Side-chain preferences of a minibinder against a bacterial STAS/SEC14 domain-containing protein

Target sequence: MEYTITPSVDGMCIILKVKGNITRKSALQMNLEAHALGRQLQIKRYYVDATEARNADNPLEDYDLAHSDMRQTEGIDKQALVAALISPDDHSHDFMETVSKNAGLHFKLFTDPDEAKRYLKETILG

Starting minibinder, 64 residues: MTREEALRELMNIFIEARRRGLTDLDRRVKDAVMEAWRKGGRMPLSELIAAVEDNRRRLREQPQ

Predicted complex (target, then binder):
Amino acid sequence: MEYTITPSVDGMCIILKVKGNITRKSALQMNLEAHALGRQLQIKRYYVDATEARNADNPLEDYDLAHSDMRQTEGIDKQALVAALISPDDHSHDFMETVSKNAGLHFKLFTDPDEAKRYLKETILG
Amino acid sequence: MTREEALRELMNIFIEARRRGLTDLDRRVKDAVMEAWRKGGRMPLSELIAAVEDNRRRLREQPQ
Repeated sequence: MEYTITPSVDGMCIILKVKGNITRKSALQMNLEAHALGRQLQIKRYYVDATEARNADNPLEDYDLAHSDMRQTEGIDKQALVAALISPDDHSHDFMETVSKNAGLHFKLFTDPDEAKRYLKETILG
Repeated sequence: MTREEALRELMNIFIEARRRGLTDLDRRVKDAVMEAWRKGGRMPLSELIAAVEDNRRRLREQPQ
């Protein structure tokens, strides 16, 4: 799995670009790096371009990533607002969205980049 | 119901069984989720839907 992590030009969000197969271990590592940058820059919004990636994990790994790794690991901002852009025919992330929501994490899938960006801009962080 | 919708529903039943501490149902639904994932398209959609309906009923019938 390859990824890049950069702030957006306008400073509104952290942009992750991901390529290849996403696993529980690589997802946690990537999120720790992204959230460290977000903490440094005081950014709580994340745009994940996963259109060239797939979730390689089984449903139980997705559950554990959301309910154990993301919920319990120091350095993860549990209030982070995440919009993930996926290919329209890519269903590999569906379990991750479900288990993230049930864990109280703000992770949402999009197939339209404009909708994803609007979601990040318009959602009020309390 | 599509295959993706059925898998998602089965996972929701698993999550709810675990949240409620229903240990036997938790294990049963977990095994169903893992089997559906391993088989993928080799599991007939009707079989997957039946597993969803069966486990949804079992969740409903649990004593409070």

The site on this STAS/SEC14 domain-containing protein was mostly helical. Target Pro59, Leu60, Tyr63, Phe95 and Val99 offered nonpolar surface, alongside polar His91, Asp94, Glu97, Thr98 and Asn102 and a loop bearing Asp57 and Asn58. The binder faced it with helix 1 (interface positions from 4 to 18) and helix 2 (from 30 to 37).

All structures and outcomes here were computed, and none was confirmed by experiment. Each candidate was built from and compared with the parent sequence, meaning the best design up to that point.

1. F14P+I15Q underperformed in silico. In the parent sequence, binder Phe14 lay against target Leu60 and Tyr63, and Ile15 against Tyr63, Val99 and Asn102. The candidate could not be placed reliably. Proline may have disrupted helix 1, and glutamine may have suited the nonpolar surface poorly, but their effects could not be separated.

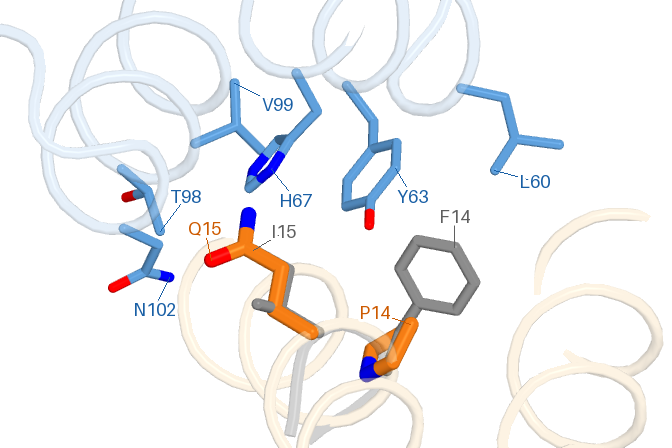
F14P+I15Q overlaid on the parent pose near target Leu60, Tyr63, Val99 and Asn102, with old side chains gray, new ones orange and target residues blue. Throughout, dashed lines are the polar contacts of just the one model drawn; the text goes by what most predictions agree on, which may be fewer bonds.

2. L7S+I15L was disfavored by the calculation. Binder Leu7 had touched target Phe95, a contact that small, polar serine would struggle to keep, while leucine at 15 preserved hydrophobicity but changed shape. No dependable binding mode emerged to show which mattered.

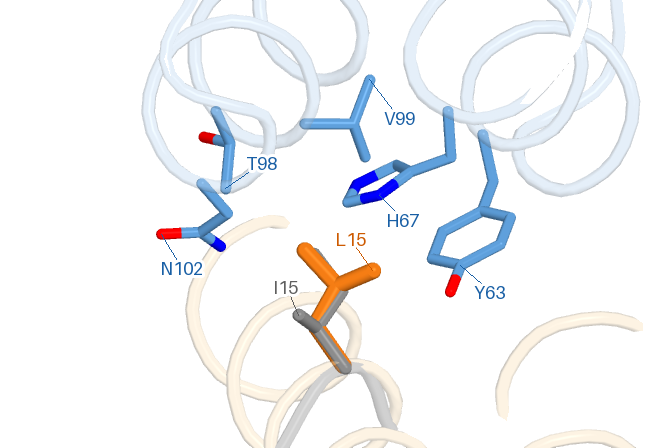
I15L overlaid on the parent pose beside target Tyr63, Val99 and Asn102.

3. I15V+W37E was predicted to bind more weakly. Binder Trp37 had covered target Asn58 and Pro59. Exchanging its broad ring for a carboxylate while shortening residue 15 plausibly cost packing on both helices, although the new geometry was uncertain.

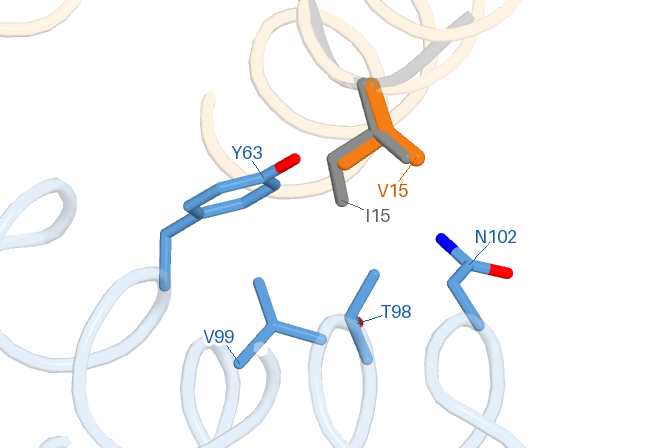
I15V overlaid on the parent pose near target Tyr63, Thr98, Val99 and Asn102.

4. With E4K+W37R, predicted affinity decreased. The pair reversed a binder charge beside target His91 and replaced the ring over Asn58 and Pro59 with a flexible, charged chain. The complex was poorly defined, and this comparison alone could not assign blame.

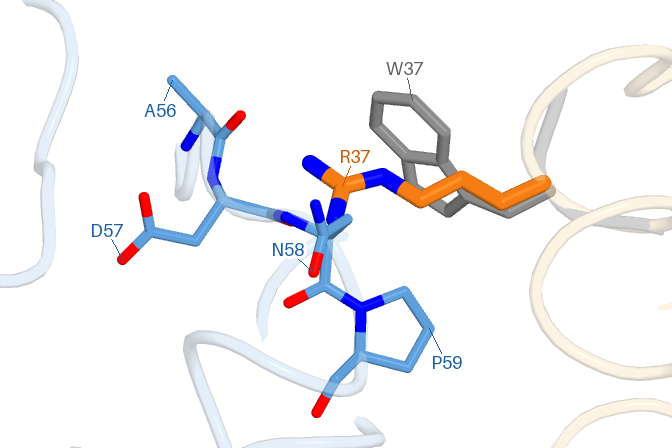
W37R overlaid on the parent pose beside target Asp57, Asn58 and Pro59.

5. M11S+M34L was predicted to be harmful. Binder Met11 had reached target Pro59, Phe95 and Val99, and Met34 had met Asn58 and Leu60. Serine probably left a gap in the middle of the interface, though there was no trustworthy pose and the branched leucine may also have contributed.

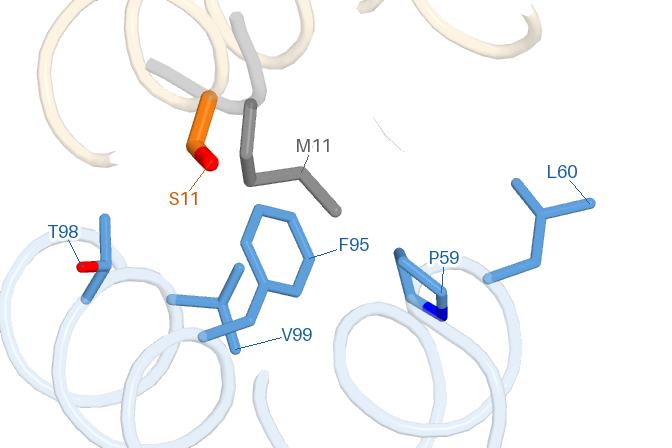
M11S among target Pro59, Leu60, Phe95, Thr98 and Val99.

6. L7F left predicted affinity about unchanged. Binder Phe7 kept the contact with target Phe95 and added Pro59, while binder Arg8 stopped resting against Asp94. The extra aromatic surface brought no apparent net benefit, so the starting design remained the parent sequence.

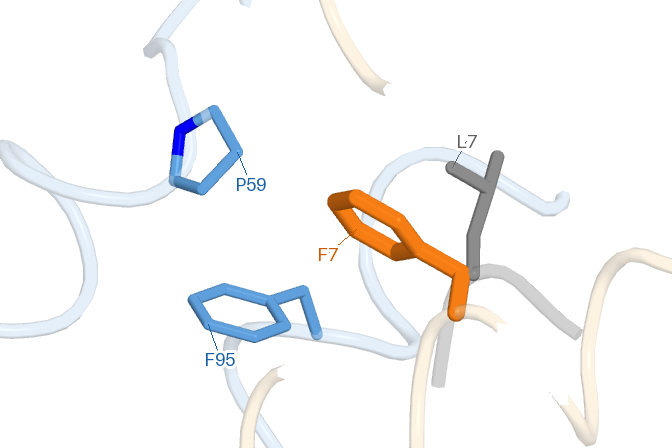
L7F beside target Pro59 and Phe95.

7. R8A+V33L outperformed the parent sequence in silico. Binder Arg8 had contacted target Thr98 and formed a salt bridge with Asp94, whereas Ala8 only grazed Thr98. On helix 2, the longer Leu33 kept Pro59 and reached Phe95. Binder Met11 also gained Thr98, and Met34 gained Pro59. Closer nonpolar packing may have outweighed the lost salt bridge, but neither mutation could be credited alone. Both were carried forward.

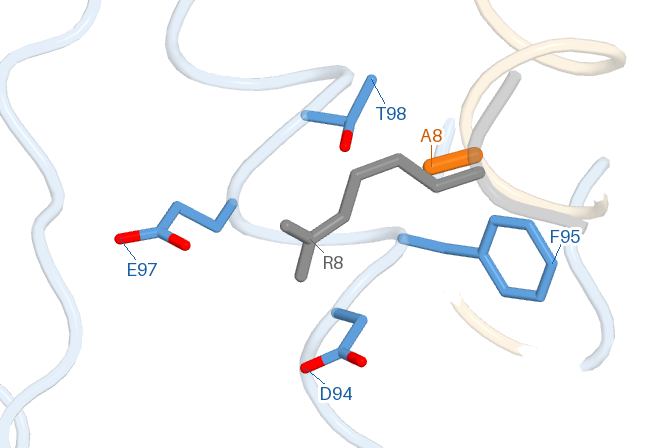
R8A near target Asp94, Phe95, Glu97 and Thr98.

8. A8I+F14Y was predicted to bind more weakly. Isoleucine put branched bulk back beside target Thr98, and tyrosine added a hydroxyl to the ring facing Leu60 and Tyr63. Crowding or burial of a polar group could explain the result, but the placement was too uncertain to tell.

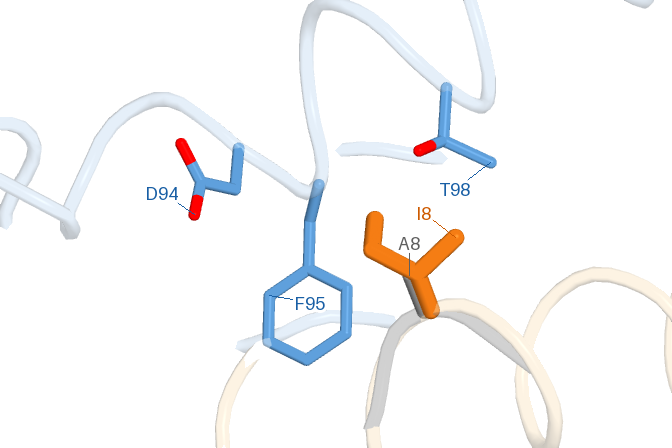
A8I overlaid on the parent pose beside target Asp94, Phe95 and Thr98.

9. E4K+W37Q was strongly disfavored by the calculation. Binder Glu4 had touched target His91, and Trp37 had spanned Asn58, Pro59 and Phe95. As with the earlier pairs that put a polar chain at 37, no convincing complex formed, which suggested a need for the ring.

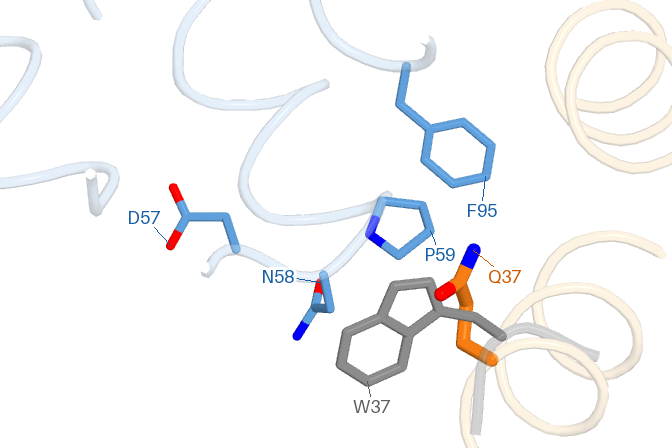
W37Q overlaid on the parent pose near target Asp57, Asn58, Pro59 and Phe95.

10. A36V was predicted to be harmless. Binder Ala36 had lacked a consistent partner, while Val36 reached target Phe95. Binder Leu7 gained Asp94, and Trp37 hydrogen-bonded to the Asp57 backbone, but Glu4 lost His91, Met11 lost Pro59 and Ile15 lost Val99. These shifts seemed to cancel, and the mutation was not kept.

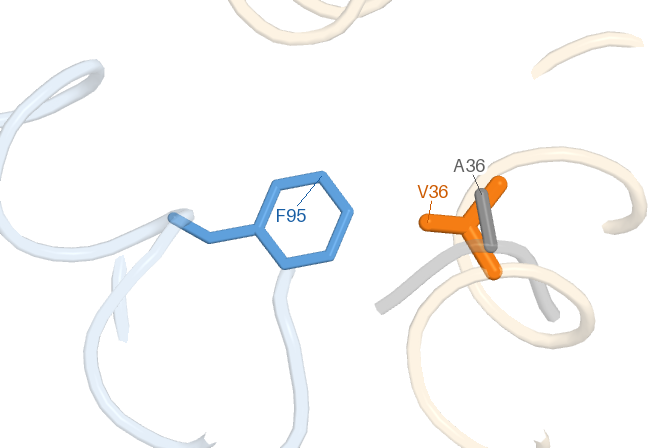
A36V beside target Phe95, with the old binder overlaid on the new pose.

11. With E4K alone, predicted affinity increased. Binder residue 4 moved from target His91 to Asp94, and a positive charge plausibly suited that acidic neighborhood better. Binder Trp37 also settled against Asp57 and hydrogen-bonded to its backbone, while Met34 lost Pro59. Lys4 joined the parent sequence, and the result pointed to the Trp37 replacements as the likely problem in candidates 4 and 9.

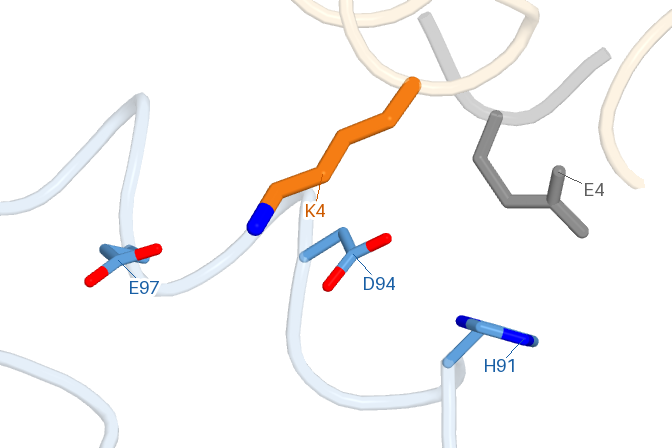
E4K near target His91, Asp94 and Glu97.

12. L7K was predicted to bind much more tightly. Binder Leu7 had contacted only target Phe95. Lys7 retained that contact, lay along Asp94, formed a salt bridge with it and hydrogen-bonded to the His91 backbone. Lysine apparently fitted this boundary because its hydrocarbon stem could meet the aromatic ring while its charged tip reached polar partners. It was carried forward.

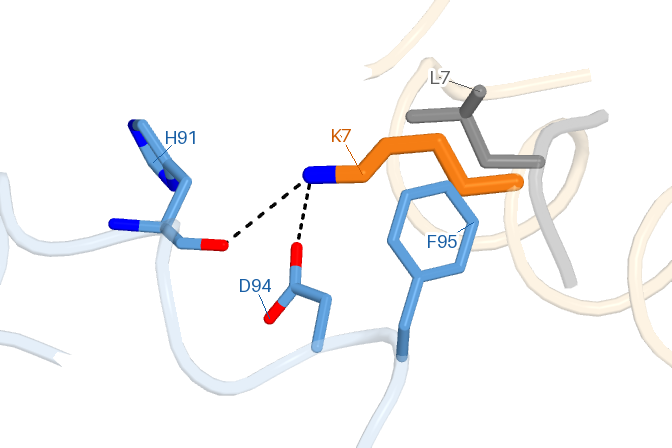
L7K beside target His91, Asp94 and Phe95.

13. K30E made little difference in silico and was not adopted. Both lysine and glutamate at this helix 2 position leaned on target Leu60, suggesting that the contact relied on their methylene groups rather than on charge.

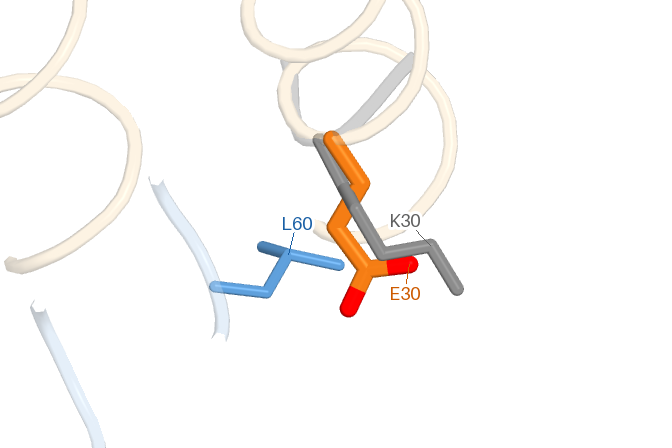
K30E next to target Leu60.

14. I15T was roughly neutral in the calculation. Binder Thr15 held on to target Tyr63 but no longer reached Val99 or Asn102, so those contacts appeared dispensable in this background. The parent sequence kept Ile15.

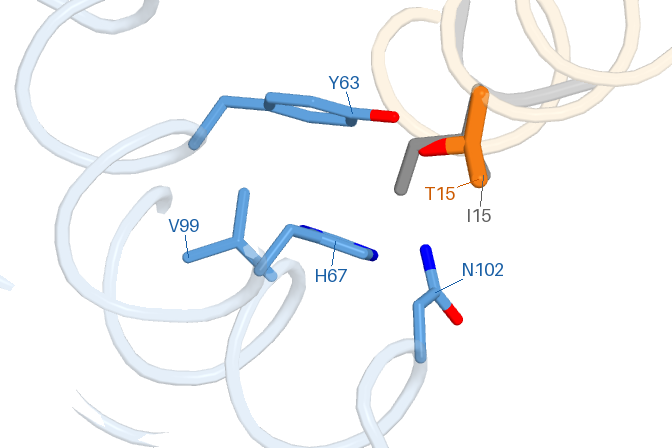
I15T near target Tyr63, His67, Val99 and Asn102.

15. R18Y sharply decreased predicted affinity. Binder Arg18 had rested against target Tyr63, and the tyrosine variant had no reliable docking geometry. Arginine can pair favorably with an aromatic face, but the contacts did not explain so large a drop.

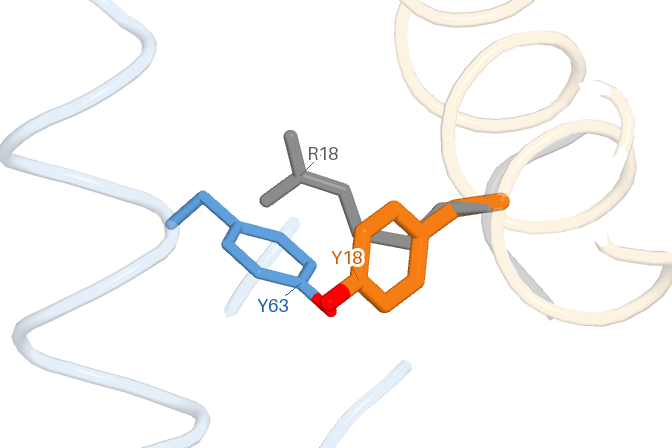
R18Y overlaid on the parent pose beside target Tyr63.

16. A8Q+W37F underperformed by a wide margin in silico. Binder Ala8 had sat against target Thr98, whereas Gln8 merely brushed Asp94, Glu97 and Thr98. Phe37 still covered Asp57, Asn58 and Pro59 but, lacking the indole NH, lost the backbone hydrogen bond. Either change could have been responsible.

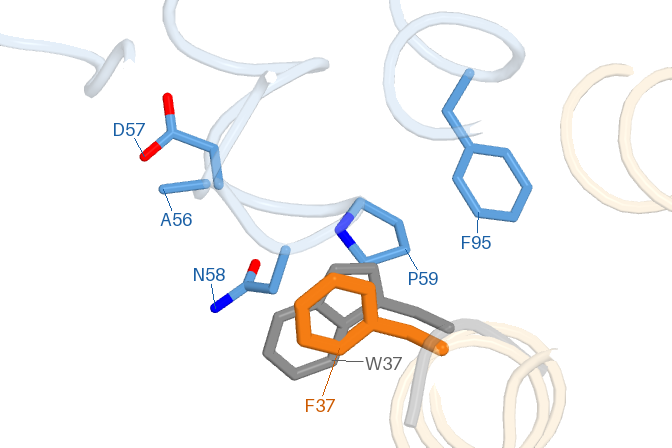
W37F near target Asp57, Asn58, Pro59 and Phe95.

17. A8L was predicted to be very harmful. Binder Leu8 contacted target Phe95 in place of Thr98. Meanwhile, binder Lys4 lost the salt bridge it made with Glu97 in the parent sequence, and Lys7 lost its His91 hydrogen bond and its packing against Asp94. The added bulk seemed to push the neighboring lysines out of position.

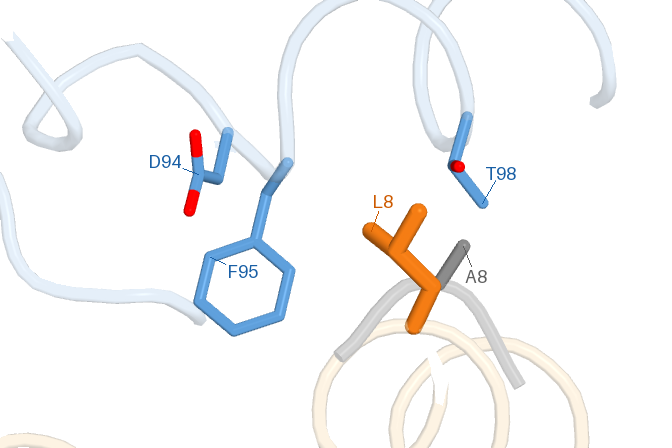
A8L beside target Asp94, Phe95 and Thr98.

18. K7W was predicted to bind far more weakly. Binder Trp7 kept target Phe95 but gave up the Asp94 salt bridge and the His91 hydrogen bond. A large ring apparently could not compensate for those polar interactions.

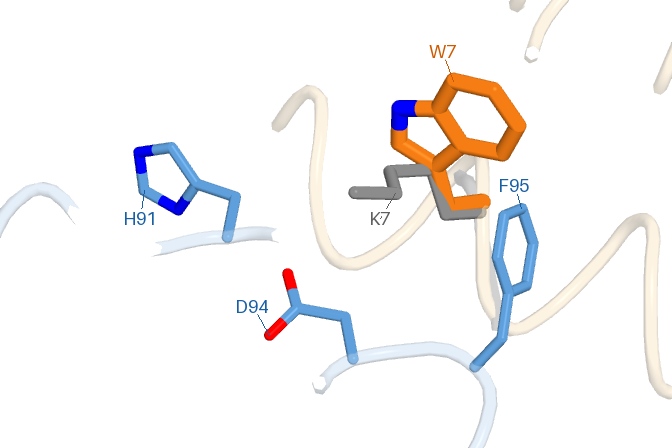
K7W near target His91, Asp94 and Phe95.

19. K7V was heavily disfavored by the calculation. Binder Val7 touched only target Phe95, and a new contact between binder Trp37 and Phe95 did not make up the loss. With small and large hydrophobes both trailing lysine, its charged tip was the likely advantage.

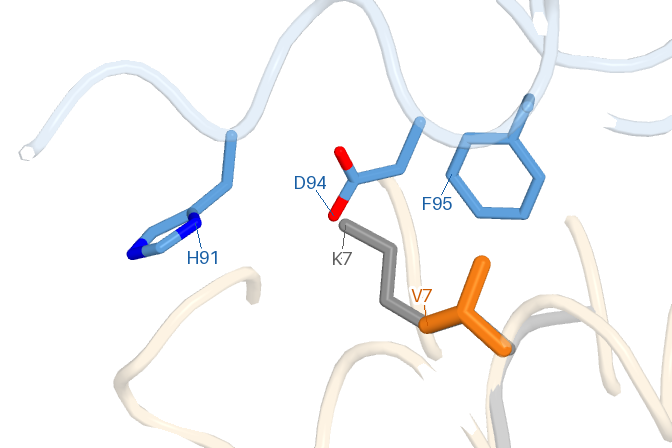
K7V beside target His91, Asp94 and Phe95.

The best design overall was candidate 12, carrying E4K+L7K+R8A+V33L: MTRKEAKAELMNIFIEARRRGLTDLDRRVKDALMEAWRKGGRMPLSELIAAVEDNRRRLREQPQ

It far outperformed the starting design in silico. Its interface was modelled with confidence and also included a hydrogen bond from binder Asn12 to target Asn102.

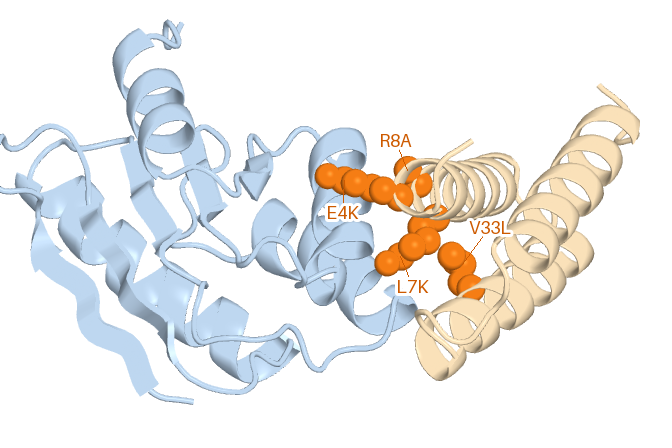
The final complex, with the target pale blue, the binder pale orange and the side chains of E4K+L7K+R8A+V33L as orange spheres.

For this target, the predictions favored lysines at binder positions 4 and 7, facing target Asp94 and Glu97, with Lys7 also reaching Phe95 and the His91 backbone. Next to them, they favored a small alanine at 8. Binder Met11, Phe14, Leu33 and Met34 supplied the nonpolar center over target Pro59, Leu60, Tyr63 and Phe95, while Trp37 offered the loop both a ring and a hydrogen bond donor, although these positions were only ever changed in pairs. Arginine was preferred to tyrosine at 18, whereas 15 tolerated threonine and 30 a charge reversal. The calculations argued against bulk at 8 and hydrophobic replacements for Lys7 and, less directly, against replacing Trp37, shrinking Met11 or putting proline in helix 1.